Q: How can a binder cover a surface where greasy, aromatic side chains lie among charged ones that are costly to take out of water? The target is protein E6 of human papillomavirus 4: MADGRPATLDDFCRRFDISFFDLRLTCIFCSHTVDLADLALFYLKKLSLVFRGNCYYACCSECLRLSALFEQENYFQCSIKAVHLEEIAQKKIKEICIRCICCLRLLDIVEKLDLLYSDETCYLIRGLWRGYCRNCIRKQ

The starting binder is a nanobody: QLQLVESGGGLVQAGGSLRLSCTASGSSYFMGWFRQGPGKEREFVAYIIIFNGRTYYADSVKGRFTISRDNAKNTLYLQMNSLKSEDTAVYYCAADGGVLSPEEVWGKGTRVTVSS

A: It has to match both kinds of chemistry. Every structure and binding outcome here is computed, not measured. Numbering runs sequentially along each chain, without an antibody scheme.

Q: Does I50L with V99L do anything to binding?

A: Yes, it is predicted to weaken it, so the start remains the incumbent. Binder Ile50 originally touches target Phe70, while Val99 sits against target Phe42, Leu47 and Cys59. The variant has no reliable placement, so contacts cannot explain the loss.

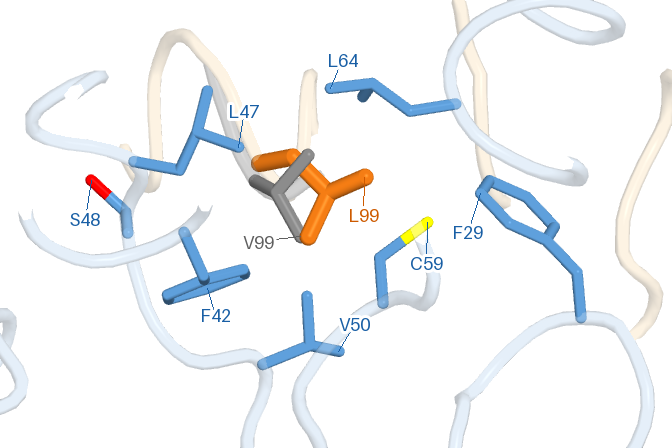
V99L near target Phe42, Leu47 and Cys59, with the old side chain gray, the new orange and target residues blue. These views use one predicted model apiece and draw its polar contacts as dashes; a bond that most other predictions lack is treated as absent in the text.

Q: Does V99L with L100T improve or worsen binding?

A: Neither; it looks neutral in the prediction, and the incumbent stays. Leu99 reaches target Phe29 and Val50 but leaves Leu47. Thr100 trades contact with target Leu104 for a hydrogen bond to Arg126.

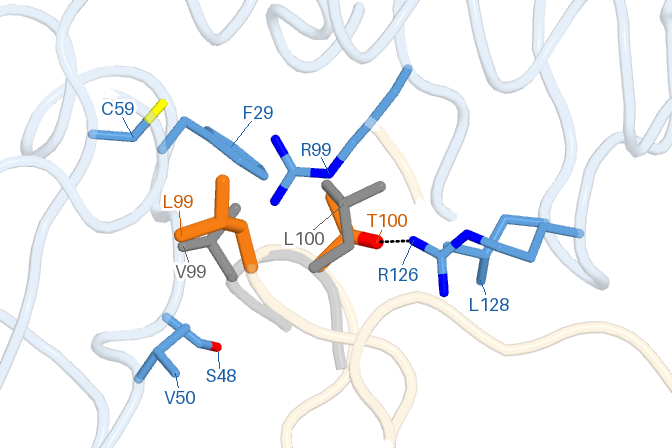
V99L and L100T near target Phe29, Val50 and Arg126.

Q: Does Y29M with F51L raise, lower or preserve binding?

A: It raises predicted binding, and the pair joins the incumbent. Binder Tyr29 hydrogen-bonds to target Ser67 and Glu71; Met29 instead lies against Phe70, Glu71 and Tyr75. Leu51 keeps target Phe29, Ser67 and Phe70 but loses Leu66. Flexible methionine may suit these aromatic rings, though neither change is isolated.

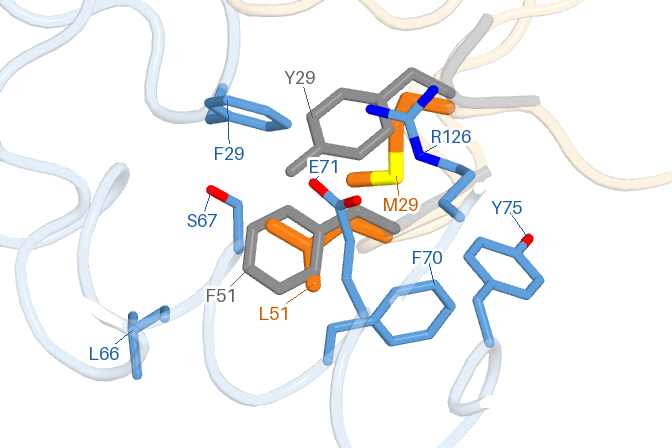
Y29M and F51L near target Ser67, Phe70 and Tyr75.

Q: Should M29Y with V99H go into affinity maturation?

A: No; it is expected to undermine binding severely. Tyr29 gives up target Phe70 and Tyr75. His99 keeps the backbone bond to target Ser48 but puts a polar ring among Ile28, Phe42 and Val50. Burying it may be costly, although the reversion could also contribute.

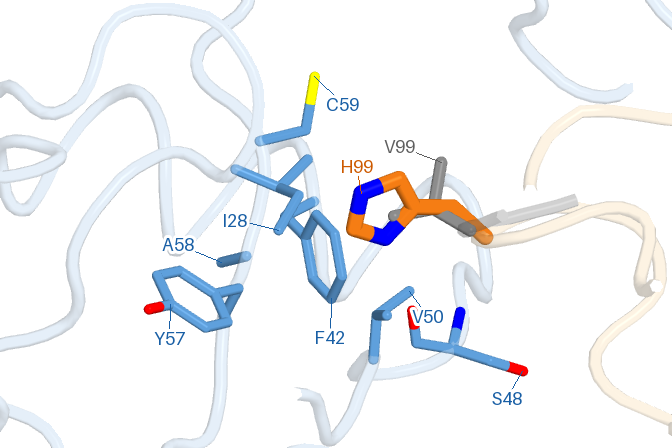
V99H among target Ile28, Phe42, Ser48 and Val50.

Q: Does M29D with I50G affect binding at all?

A: Yes, modelled binding weakens, so both are dropped. Asp29 brings negative charge close to target Glu71, and Gly50 has no side chain to cover target Phe70. Repulsion and lost packing are both plausible causes.

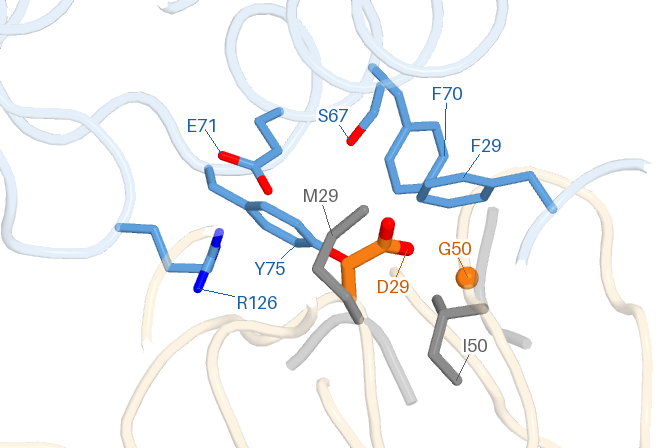
M29D and I50G near target Phe70, Glu71 and Tyr75.

Q: Is binding better or worse with V99L alone?

A: Neither, by prediction, so Val99 stays. Leucine exchanges packing against target Leu47 and Ser48 for Phe29, Val50 and Cys59, keeping the backbone bond. Either aliphatic side chain seems to serve this patch.

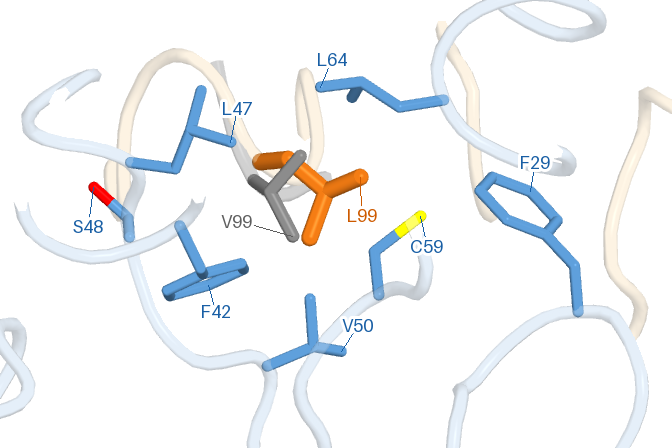
V99L near target Phe29, Phe42, Val50 and Cys59.

Q: Is binding raised, lowered or preserved by Y47D with V99L?

A: Computed binding rises, and both enter the incumbent. Binder Tyr47 simply rests against target Arg52, whereas Asp47 adds a salt bridge. Leu99 repeats its contacts from the previous round, where it is neutral, so the charge pairing probably supplies the gain.

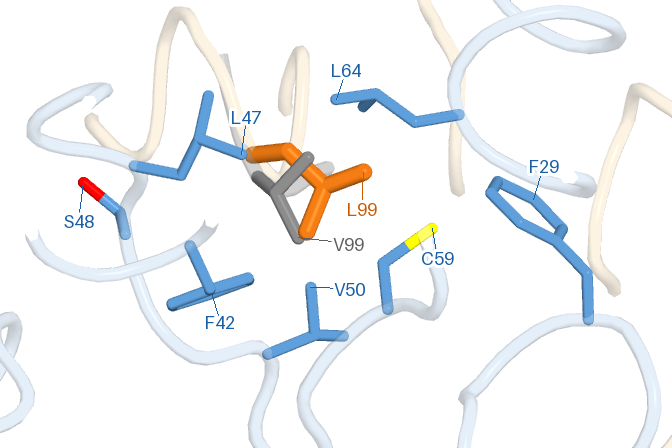
V99L beside target Phe42, Ser48 and Val50.

Q: Should D47Y with L51F be carried forward?

A: No; it seems to undermine predicted binding. Phe51 regains target Leu66 and Ser67, but target Arg52 loses its salt bridges to binder positions 47 and 96. That fits a need for acidic partners, without separating the changes.

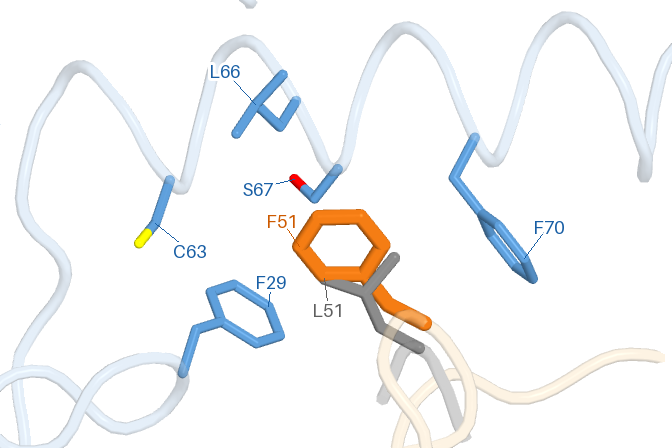
L51F near target Phe29, Leu66, Ser67 and Phe70.

Q: Does S28I do anything to binding?

A: Yes, it is predicted to weaken it, and serine stays. Either residue bonds to target Tyr75 through its backbone, so the local contact offers no explanation. Nearby, binder Phe30 leaves target Val50 and Arg52, suggesting a shifted loop.

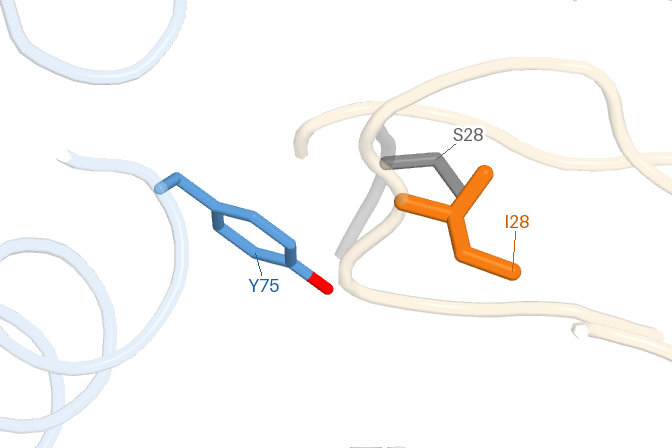
S28I beside target Tyr75.

Q: Can you tell me whether G98S with S101W improves or worsens binding?

A: It worsens modelled binding greatly, and neither is kept. Both original residues only graze the target. Ser98 now meets target Val50, and Trp101 lies against Glu71, Arg126 and Leu128, while binder Met29 loses target Tyr75 and Arg126. The added bulk may disturb neighbouring packing, but either change could be responsible.

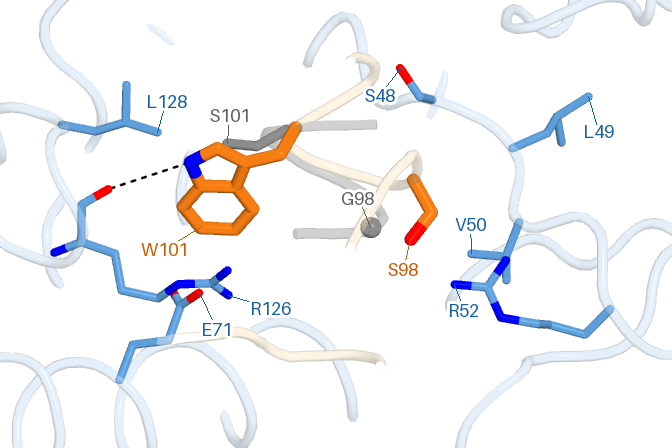
G98S and S101W near target Val50, Glu71, Arg126 and Leu128.

Q: On this incumbent, does M29D with I50G raise, lower or preserve binding?

A: It lowers predicted binding sharply and is discarded. Of methionine's target partners, Phe70, Glu71, Tyr75 and Arg126, Asp29 retains only Tyr75. Gly50 hardly reaches Phe70, so that ring probably loses much of its hydrophobic cover.

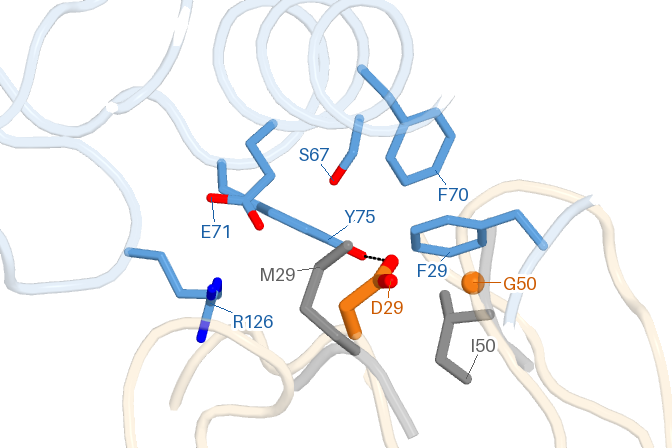
M29D and I50G near target Phe70, Tyr75 and Arg126.

Q: Does S28I with S101F belong in affinity maturation?

A: It is optional; computed binding seems unaffected, and the incumbent stands. Binder Ile28 keeps the backbone bond to target Tyr75, while Phe101 settles against Arg126 and Leu128, which serine only brushes. Since S28I alone is unfavorable, Phe101 may compensate.

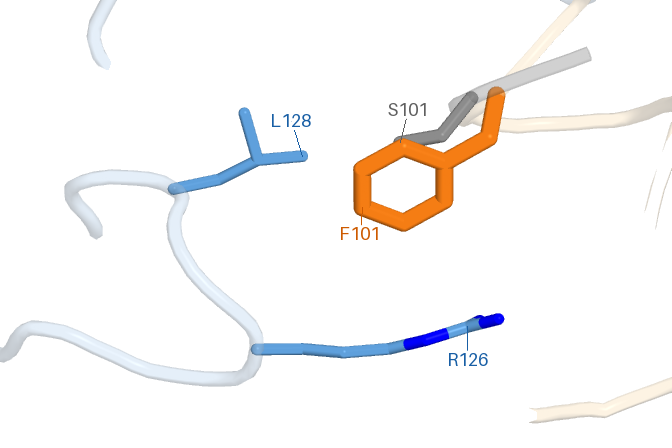
S101F beside target Arg126 and Leu128.

Q: Does S28T with M29D alter binding?

A: Yes, it is expected to weaken it greatly, so both are dropped. Thr28 preserves the backbone bond to target Tyr75. Asp29 forms a salt bridge with target Arg126, but sits near Glu71 and loses methionine's packing. The bridge apparently cannot repay those costs, though threonine's share is unknown.

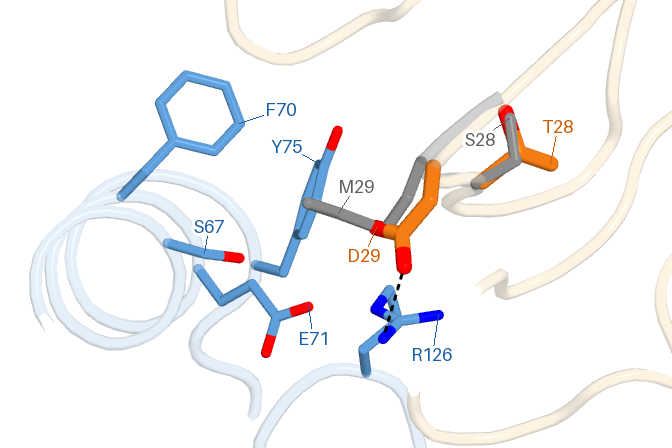
S28T and M29D near target Glu71, Tyr75 and Arg126.

Q: Does L51M improve or worsen binding?

A: It improves predicted binding and joins the incumbent. Met51 keeps leucine's contacts with target Phe29 and Phe70 and adds Ser67. Phenylalanine also reaches Ser67, so the benefit may lie in how a flexible, unbranched chain fits.

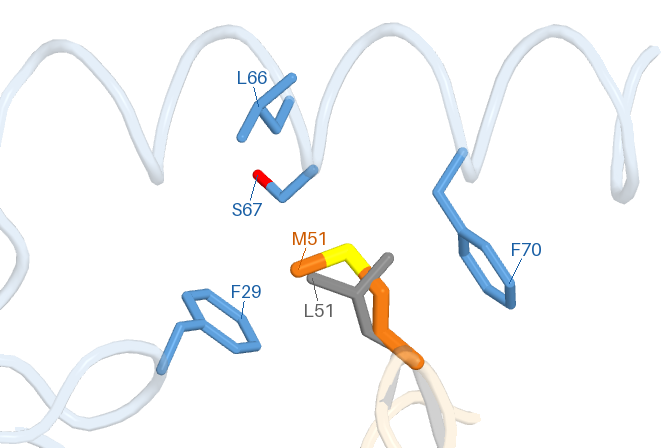
L51M near target Phe29, Ser67 and Phe70.

Q: Would M31Y with G32Y raise, lower or preserve binding?

A: It preserves modelled binding, and the incumbent is unchanged. Binder position 31 loses its backbone bond to target Arg52, while Tyr32 reaches target Met1, replacing a glycine that scarcely meets Arg52. Loss and gain may cancel.

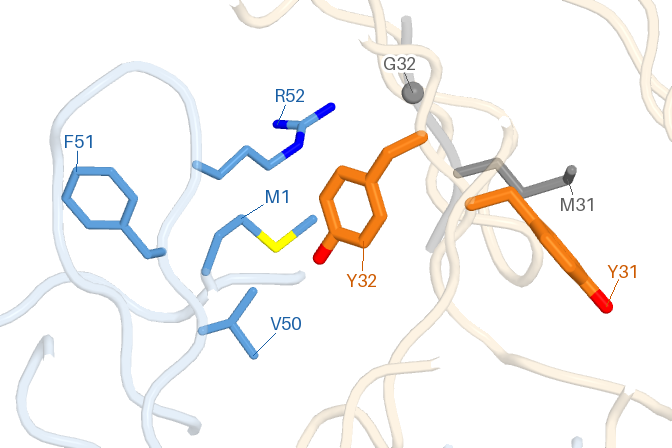
M31Y and G32Y near target Met1 and Arg52.

Q: Should S27W be taken forward?

A: No; it is predicted to undermine binding. Binder Ser27 fits against target Tyr75 and Arg126, whereas tryptophan keeps only Tyr75. Binder Gly97 and Ser101 also lose their hydrogen bonds to Arg126, suggesting that the large ring disrupts the arrangement around it.

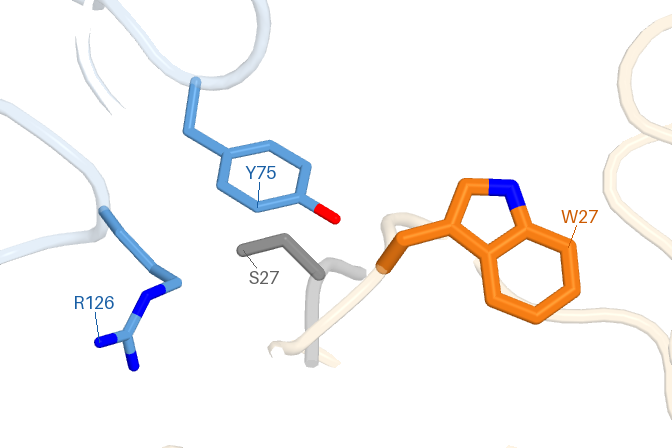
S27W beside target Tyr75 and Arg126.

Q: Which design comes out best overall?

A: The one carrying Y29M, Y47D, F51M and V99L, predicted to bind far better than the start, with a confidently modelled interface: QLQLVESGGGLVQAGGSLRLSCTASGSSMFMGWFRQGPGKEREFVADIIIMNGRTYYADSVKGRFTISRDNAKNTLYLQMNSLKSEDTAVYYCAADGGLLSPEEVWGKGTRVTVSS

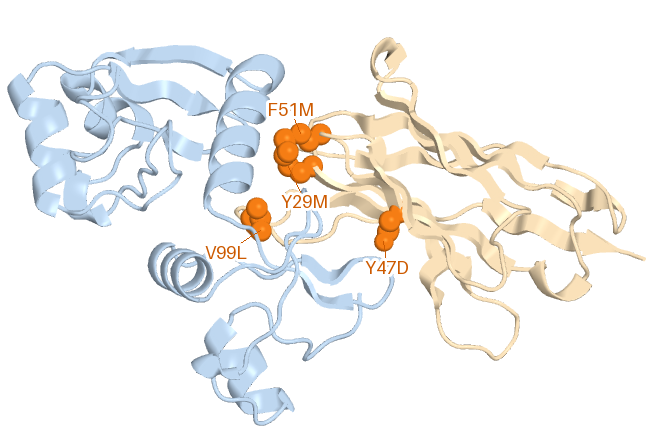
The final complex, with the target pale blue, the binder pale orange and side chains that differ from the start as orange spheres.

Q: What does this target want from a binder?

A: The predictions favor flexible hydrophobic cover over the target's helical face: methionine at binder position 29 against Phe70 and Tyr75, isoleucine at 50 against Phe70, and methionine at 51 against Phe29, Ser67 and Phe70. They also favor aspartate at binder position 47, joining Asp96 in pairing with target Arg52.

Binder position 99 takes valine or leucine beside target Phe42, with its backbone bonded to Ser48. Binder Phe30 and Ile49 cover target Ile28 and Phe29, although no round varies them, and serine suits binder positions 27 and 28.

The predictions disfavor tryptophan at 27 and isoleucine alone at 28. From paired changes, with less certain blame, they also argue against aspartate at 29, glycine at 50, histidine at 99, and serine at 98 together with tryptophan at 101.